User: What surface does this nanobody cover on its target, a fatty-acid-CoA ligase from Mycobacterium tuberculosis?

The target sequence, possibly a single domain of the enzyme: MVDGANHYPEDIEATIQEITGGRVVAIAVPDDRTEKLVTIIELMKRGRTDEEEKNRLRTVKREVASAISRSHRLRVADVVMVAPGSIPVTTSGKVRRSASVERYLHHEFSRLDAMA

The starting nanobody: EVQLVESGGGLVQPGGSLRLSCAASGSTISNLLLAWYRQAPGKGRELVAGITFSGRTYYADSVKGRFTISRDNAKNTLYLQMNSLRPEDTAVYYCAFYDYDDDSISFKSYWGQGTLVTVSS

In silico complex, binder last:
Amino acid sequence: MVDGANHYPEDIEATIQEITGGRVVAIAVPDDRTEKLVTIIELMKRGRTDEEEKNRLRTVKREVASAISRSHRLRVADVVMVAPGSIPVTTSGKVRRSASVERYLHHEFSRLDAMA
Amino acid sequence: EVQLVESGGGLVQPGGSLRLSCAASGSTISNLLLAWYRQAPGKGRELVAGITFSGRTYYADSVKGRFTISRDNAKNTLYLQMNSLRPEDTAVYYCAFYDYDDDSISFKSYWGQGTLVTVSS
């Protein structure tokens, strides 16, 4: 349980989707004896310059963390912003949470807010 | 009841090798996320190495190239081969198994009691 309480990942994902509009997956990542909440968010590039995009991504990260804190009383340990198509899905389009955990632990997500 | 028992720790000189074992009972280790952690005196516990659901491995930077994590599903046992040991590797080593629940934001975790590794001349 994240922070000692049961939470449904679909509810967390829905909160973020209201902000970002795209595909989202919420996962638990092992951290010693506890779990970290990690959110992986597909975003279209929208800034006209690198600086505009950096500022937009910073704002999204802040808004997501704040919304999850208010709505679910959870701290988000990591907000991973990625290009569309990065989150593994089933053939019916449903997010694959275990596959996402594996990709996260192997650093296989290309983060929009990181250096190349 | 799931139980994990570490073994293989001991005193070794710098440059030496040890192989740690973590024998599991009460559950199979296939399809679990598996990890070794360590805690040095006066420090927090840190990840050493893990095996994810597909069988792929990952390592902390401080041990990469010197340590090898592996598993034997038939013996229900997780291993850590530690080569080129250094004094800073001195710690209590713990194995951990994580049983992921896709329907919630949680894992059910299982832990051993730890095995002490001392690297000293």

Reply: It covers a target strand from A26 to D31, the turn at D32 and R33, and a helical face from S98 to H106. The binder's CDR3 lies over the strand and reaches toward the target's N-terminus, CDR2 meets the helix, and framework residues surround the turn. Numbering is sequential along each chain, not by an antibody scheme. All structures and binding outcomes here come from computation rather than measurement.

User: The starting design is the incumbent until a swap beats it. What does Y to E at position 100 do?

Reply: It is predicted to diminish binding sharply. In CDR3, Y100 rests against the target's A28, S98 and V101, bridging strand and helix. With glutamate, no reliable binding arrangement emerges. A charged group is probably a poor substitute for a ring on this largely nonpolar patch.

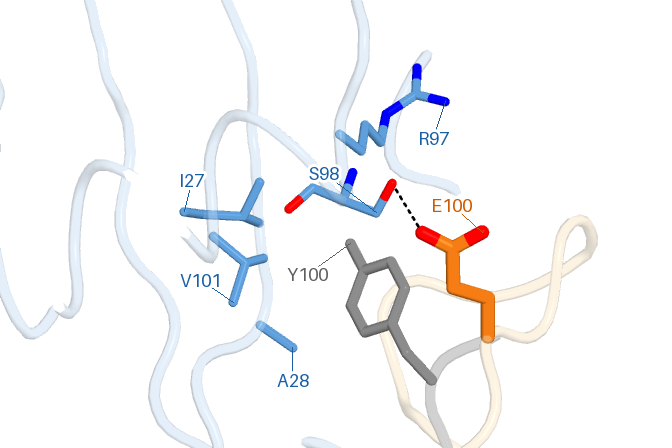
Y to E at position 100, with the old side chain gray, the new one orange, and target residues including A28, S98 and V101 blue. These views use one predicted model apiece and draw its polar contacts as dashes; the text follows the consensus of the predictions, so the two can differ.

User: What about Y to L at position 58?

Reply: This swap is predicted to boost binding, so L58 is carried forward in the new incumbent. The CDR2 tyrosine lies against the target's L105 and H106, while leucine touches just H106 in this model. Leucine may fit the end of the helix more comfortably, though the contacts alone do not explain the gain.

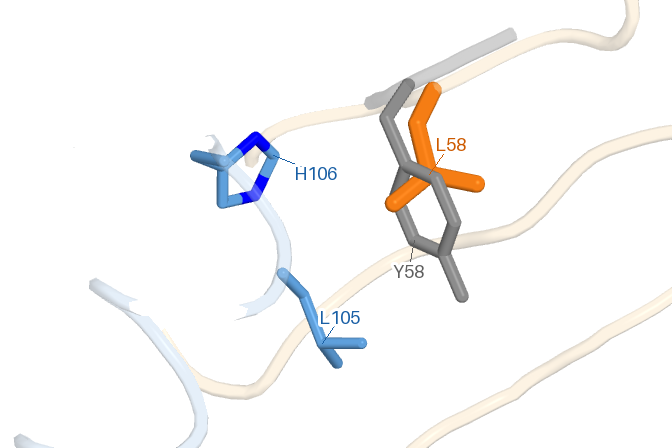
Y to L at position 58, beside target L105 and H106.

User: And Y to N at position 100?

Reply: Predicted binding diminishes. The incumbent's Y100 hydrogen-bonds to the target's A28 backbone and touches A28, P30 and V101. Asparagine keeps that bond and the V101 contact, and its backbone bonds to target S98, but the other packing goes.

The nanobody also shifts: its Y37, E46 and L47 gain contacts along target P30 to D32, while its R45 loses a salt bridge to D32. Hydrogen bonds apparently cannot make up for the ring's broad surface.

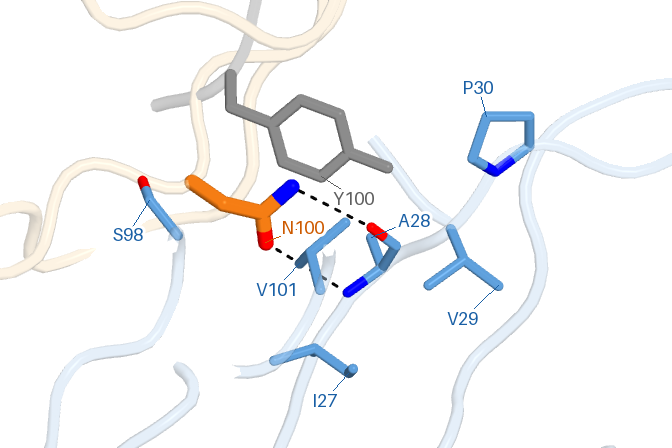
Y to N at position 100, with target A28, P30, S98 and V101.

User: How does D to G at position 103 fare?

Reply: It is expected to diminish binding greatly. This CDR3 aspartate only grazes the target's Y8, P9 and E10, yet the glycine variant cannot be placed with confidence. Such faint contacts do not account for that; glycine may make the loop too flexible to hold its shape.

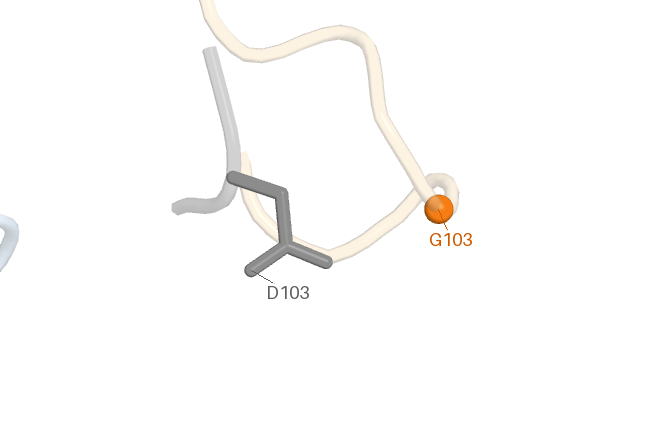
D to G at position 103, with the variant overlaid on the incumbent's pose.

User: What happens with L to V at position 58?

Reply: Modelled binding diminishes steeply. The binder's L58 leans on target H106, whereas valine yields no dependable complex. Valine is also hydrophobic, but it is shorter and branches next to the backbone, so reach and shape probably matter here.

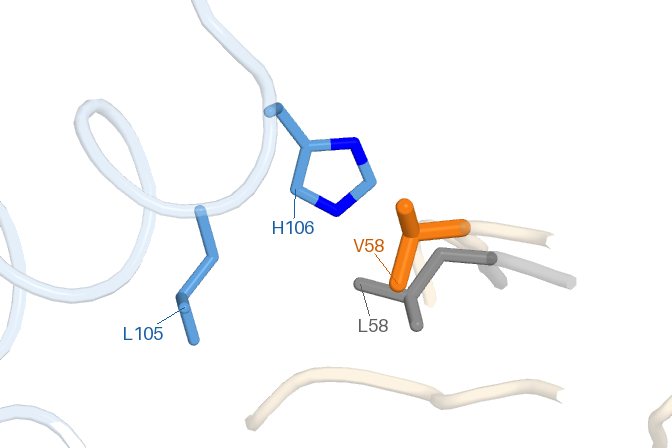
L to V at position 58, near target L105 and H106.

User: And F to L at position 107?

Reply: The swap is predicted to diminish binding severely. F107 in CDR3 sits against the target's A28, P30 and E35, and with leucine the nanobody finds no convincing placement. A flat aromatic face likely covers this stretch of strand in a way that a smaller, branched side chain cannot.

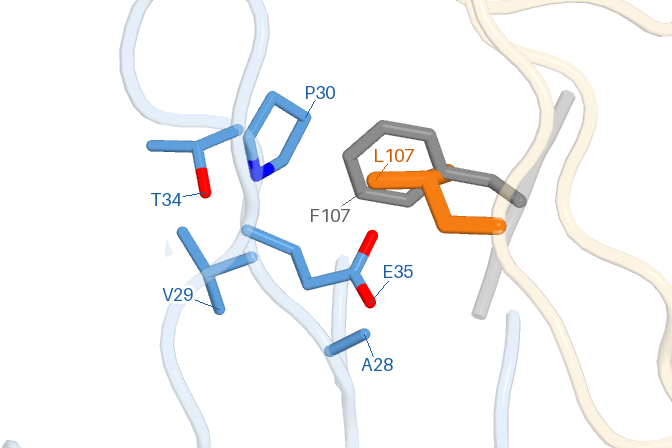
F to L at position 107, overlaid on the incumbent's pose, with target A28, P30 and E35.

User: What does L to S at position 58 give?

Reply: Much diminished binding is the prediction. Where leucine presses against target H106, serine hardly reaches it. Together with the valine trial, this suggests that the position needs a side chain long enough to lay nonpolar surface on the helix.

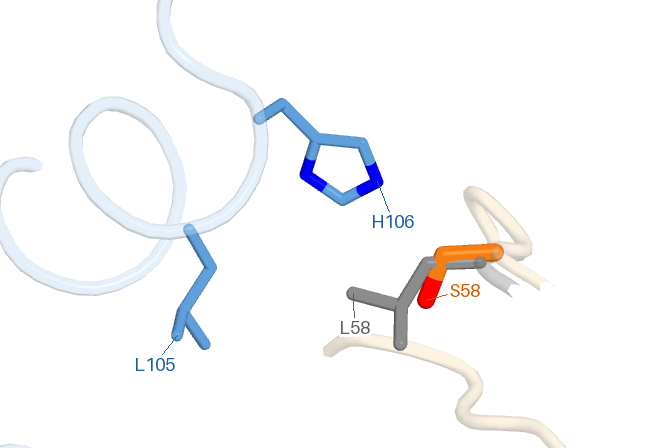
L to S at position 58, next to target L105 and H106.

User: How about Y to I at position 98?

Reply: Computed binding diminishes heavily. The binder's Y98, in CDR3, rests on target P30 and hydrogen-bonds to the D32 backbone. Isoleucine retains the proline contact but cannot make the bond. Binder L33 and Y37 also lose their packing against target L105 and D32 respectively, so the tyrosine may help seat its neighbours.

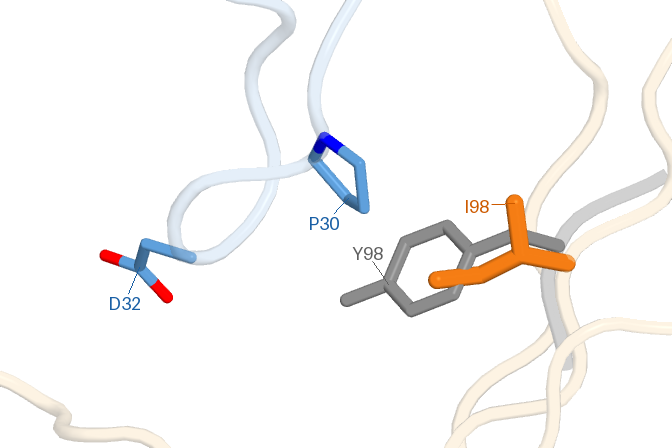
Y to I at position 98, with target P30 and D32.

User: What comes of S to E at position 106?

Reply: It is predicted to diminish binding. This CDR3 serine only brushes the target's A28 and E35. Glutamate picks up a contact with target Y8, but the adjacent binder residue I105 comes away from target A26 and I27. The new contact seems to cost the loop part of its hold on the strand.

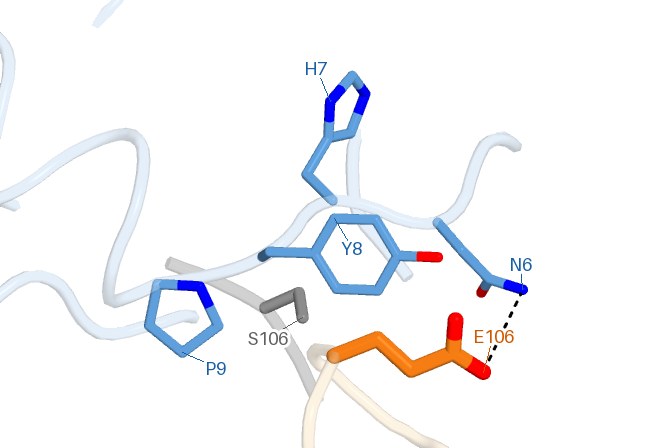
S to E at position 106, with the incumbent overlaid on the new pose, near target H7, Y8 and P9.

User: And F to L at position 53?

Reply: Leucine here is expected to diminish binding. F53 in CDR2 covers the target's S98 and V101, and its backbone hydrogen-bonds to E102. Leucine merely skims E102. Binder T52 also loses its hold on target H106, and binder S54 its backbone bond to E102, suggesting that the ring steadies CDR2 on the helix.

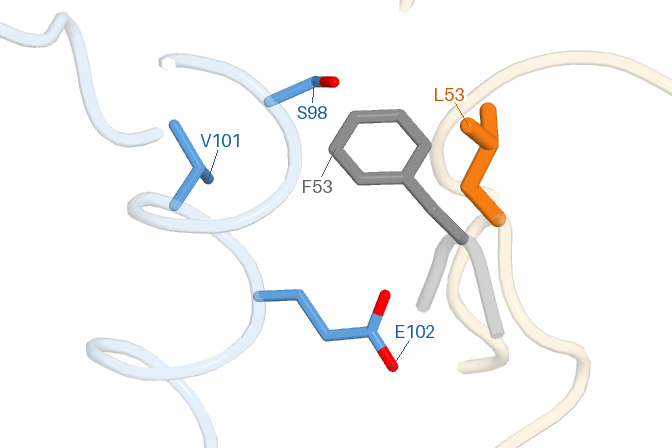
F to L at position 53, with target S98, V101 and E102.

User: What about I to Y at position 105?

Reply: That diminishes predicted binding by a wide margin. The binder's I105, in CDR3, nestles among target H7, P9, A26, I27, A28 and L37, with a backbone-to-backbone hydrogen bond to H7. Tyrosine gives no trustworthy pose, probably because it is too bulky for this mostly hydrophobic pocket.

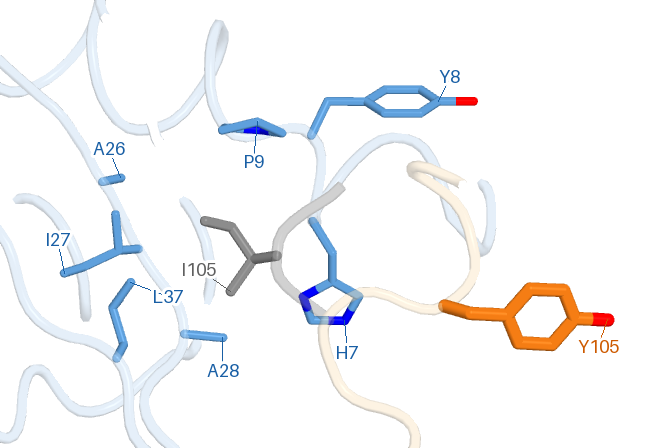
I to Y at position 105, overlaid on the incumbent's pose, among target H7, P9, A26, I27 and L37.

User: How does S to K at position 106 turn out?

Reply: It is predicted to diminish binding strongly. Serine's glancing contacts with target A28 and E35 give way to lysine packing against target A5 and Y8. Meanwhile binder Y37 and R45 stop packing against target D32, and the salt bridge there breaks. As with glutamate, a long charged side chain appears to find the N-terminal region at the expense of more useful contacts.

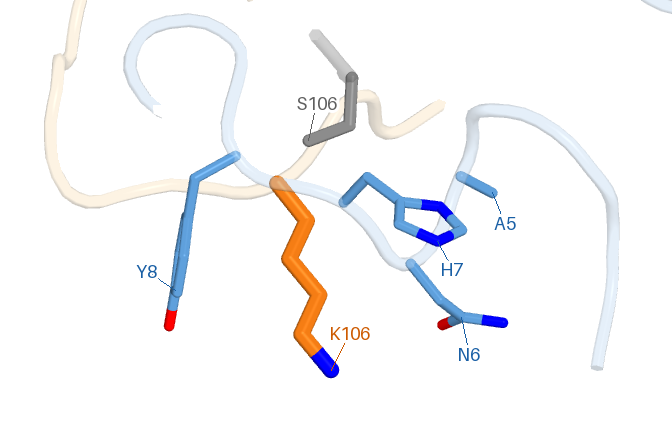
S to K at position 106, with the incumbent overlaid on the new pose, near target A5 and Y8.

User: And S to A at position 54?

Reply: Binding is greatly diminished in the prediction. S54 in CDR2 hydrogen-bonds to target E102 through both its backbone and its hydroxyl. Alanine touches E102 but makes neither bond, and binder T52 loses its bond to target H106. One small hydroxyl seems to support a wider polar network.

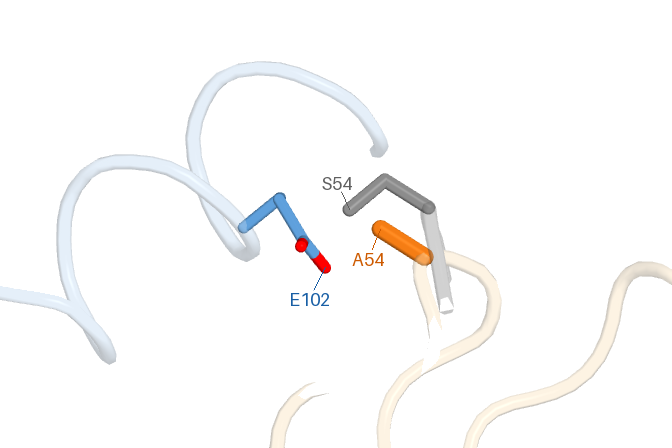
S to A at position 54, beside target E102.

User: What does Y to E at position 98 do?

Reply: It sharply diminishes modelled binding. Tyrosine spans the target's P30 and the D32 backbone, while the glutamate variant has no well-defined placement. Glutamate lacks a ring to set against the proline, and its charge may be repelled by D32.

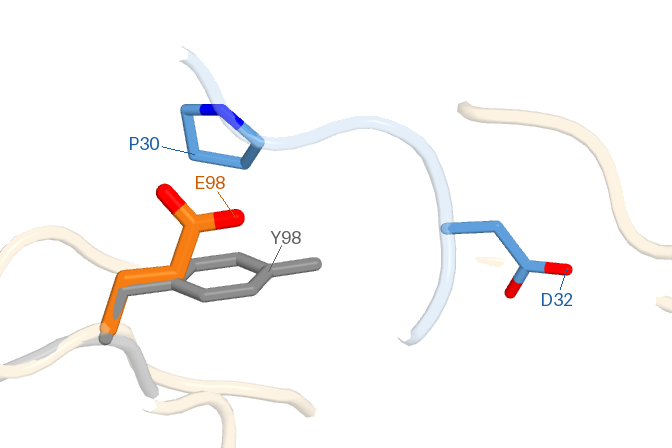
Y to E at position 98, overlaid on the incumbent's pose, with target P30 and D32.

User: How about F to R at position 107?

Reply: Arginine is expected to diminish binding drastically. Phenylalanine contacts target A28, P30 and E35. Although arginine could in principle pair with that glutamate, no credible complex results. Read alongside the leucine trial, this points to a need for aromatic packing.

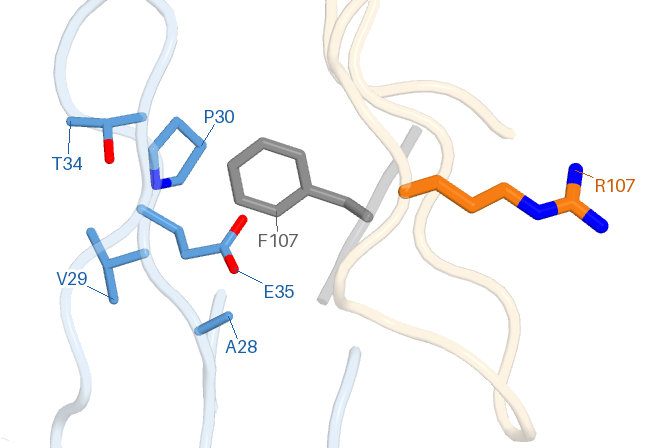
F to R at position 107, overlaid on the incumbent's pose, with target A28, P30 and E35.

User: And S to R at position 54?

Reply: Predicted binding diminishes a great deal. Arginine trades serine's hydrogen bonds to target E102 for a salt bridge, but comes close to the like charge of target R96. Binder T57 gains a backbone bond to target H106 as binder T52 loses its bond there, and binder R45 no longer packs against target D32. The salt bridge apparently cannot replace the close fit of serine.

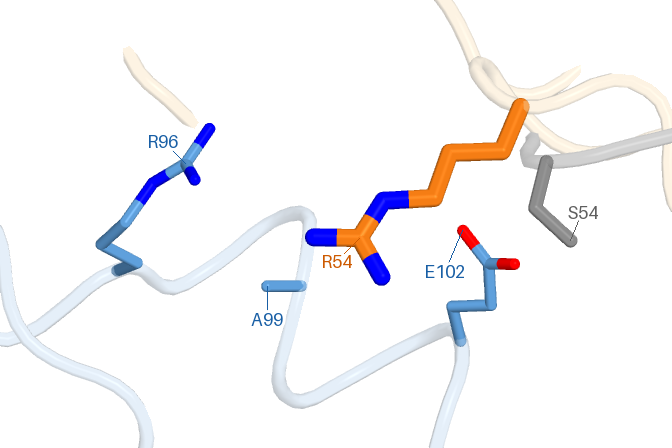
S to R at position 54, with target R96, A99 and E102.

User: What happens with D to S at position 101?

Reply: The swap is predicted to boost binding, and S101 joins L58 in the incumbent. Neither aspartate nor serine makes a lasting target contact from this CDR3 position, so the contacts offer no explanation. Removing a negative charge beside the binder's own D102 and D103 might ease repulsion within the loop.

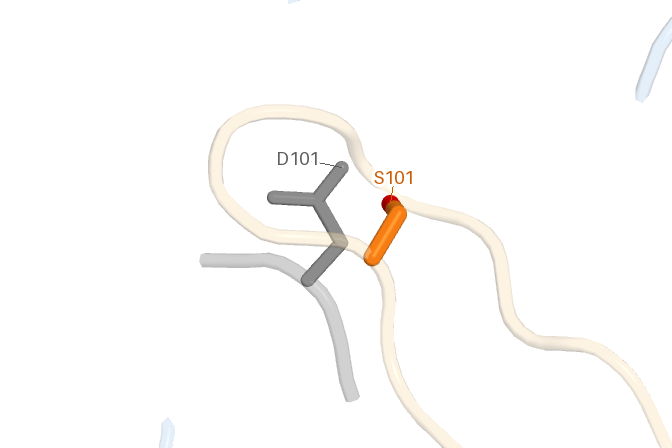
D to S at position 101 of the binder.

User: What about T to R at position 52?

Reply: Computed binding diminishes severely. T52 in CDR2 hydrogen-bonds to the target's E102 and H106 while tucked against L105 and H106. With arginine, the nanobody has no reliable pose. The long side chain probably cannot fit where the loop runs so close to the helix.

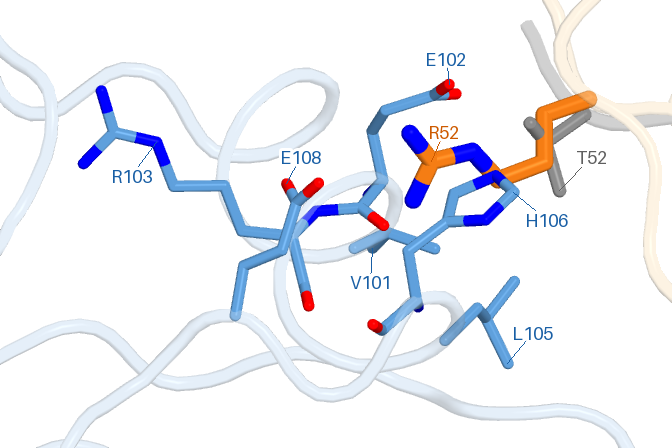
T to R at position 52, overlaid on the incumbent's pose, with target E102, L105 and H106.

User: And Y to F at position 98?

Reply: This is predicted to diminish binding. Phenylalanine stays on target P30 but lacks the hydroxyl that bonds to the D32 backbone. Binder R45 gains a contact with target R33, but binder Y37 and I105 lose their bonds to the target backbone at D32 and H7, and binder Y100 loses its packing on target A28. Across the swaps at this position, both ring and hydroxyl appear to contribute.

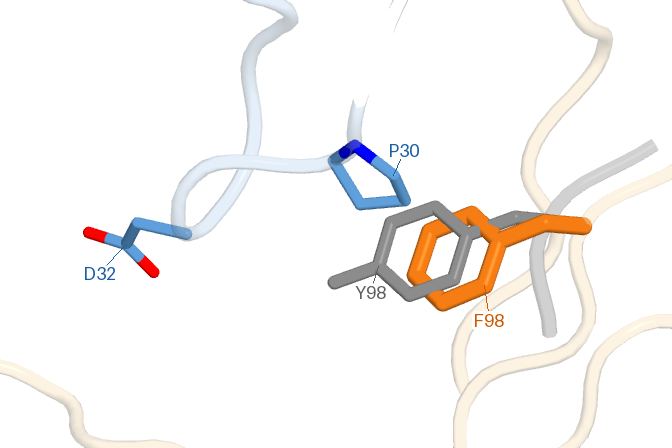
Y to F at position 98, with target P30 and D32.

User: Which design comes out best overall?

Reply: It is the incumbent carrying Y to L at position 58 and D to S at position 101: EVQLVESGGGLVQPGGSLRLSCAASGSTISNLLLAWYRQAPGKGRELVAGITFSGRTLYADSVKGRFTISRDNAKNTLYLQMNSLRPEDTAVYYCAFYDYSDDSISFKSYWGQGTLVTVSS

Together these swaps are predicted to boost binding greatly over the start. The interface is modelled with moderate confidence, and in it the binder's L58 touches both L105 and H106 of the target.

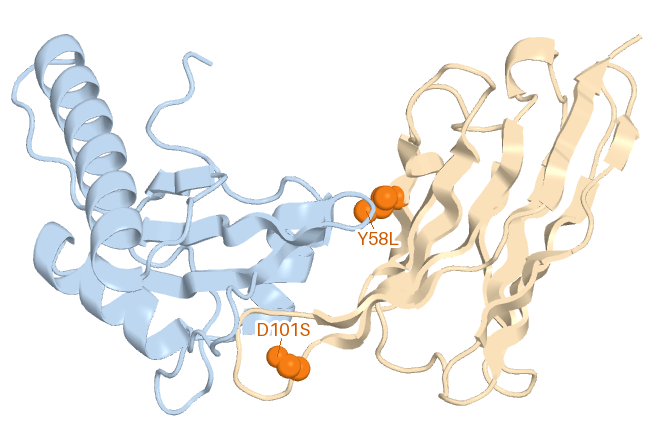
The whole final complex, with the target pale blue, the binder pale orange, and the swapped side chains L58 and S101 as orange spheres.

User: So what does this target want from a binder?

Reply: Along the target's strand and turn, the predictions favor aromatic CDR3 residues: F107 for packing, and Y98 and Y100 for packing plus hydrogen bonds to the target backbone. They prefer the compact, hydrophobic binder I105 to a tyrosine in the pocket by target P9 and I27. Framework Y37 and R45 hold target D32, though no trial tests them directly.

On the helix, they favor small hydroxyl side chains at binder positions 52 and 54 to engage target E102 and H106, flanked by phenylalanine at binder position 53 and leucine at 58. Where CDR3 makes little contact, they favor serine at 101 and 106, and aspartate over glycine at 103.

The predictions argue against replacing the rings at binder positions 53, 98, 100 and 107 with smaller or charged groups, shortening the leucine at 58, or putting long charged side chains at 52, 54 or 106, even when an opposite charge lies nearby on the target.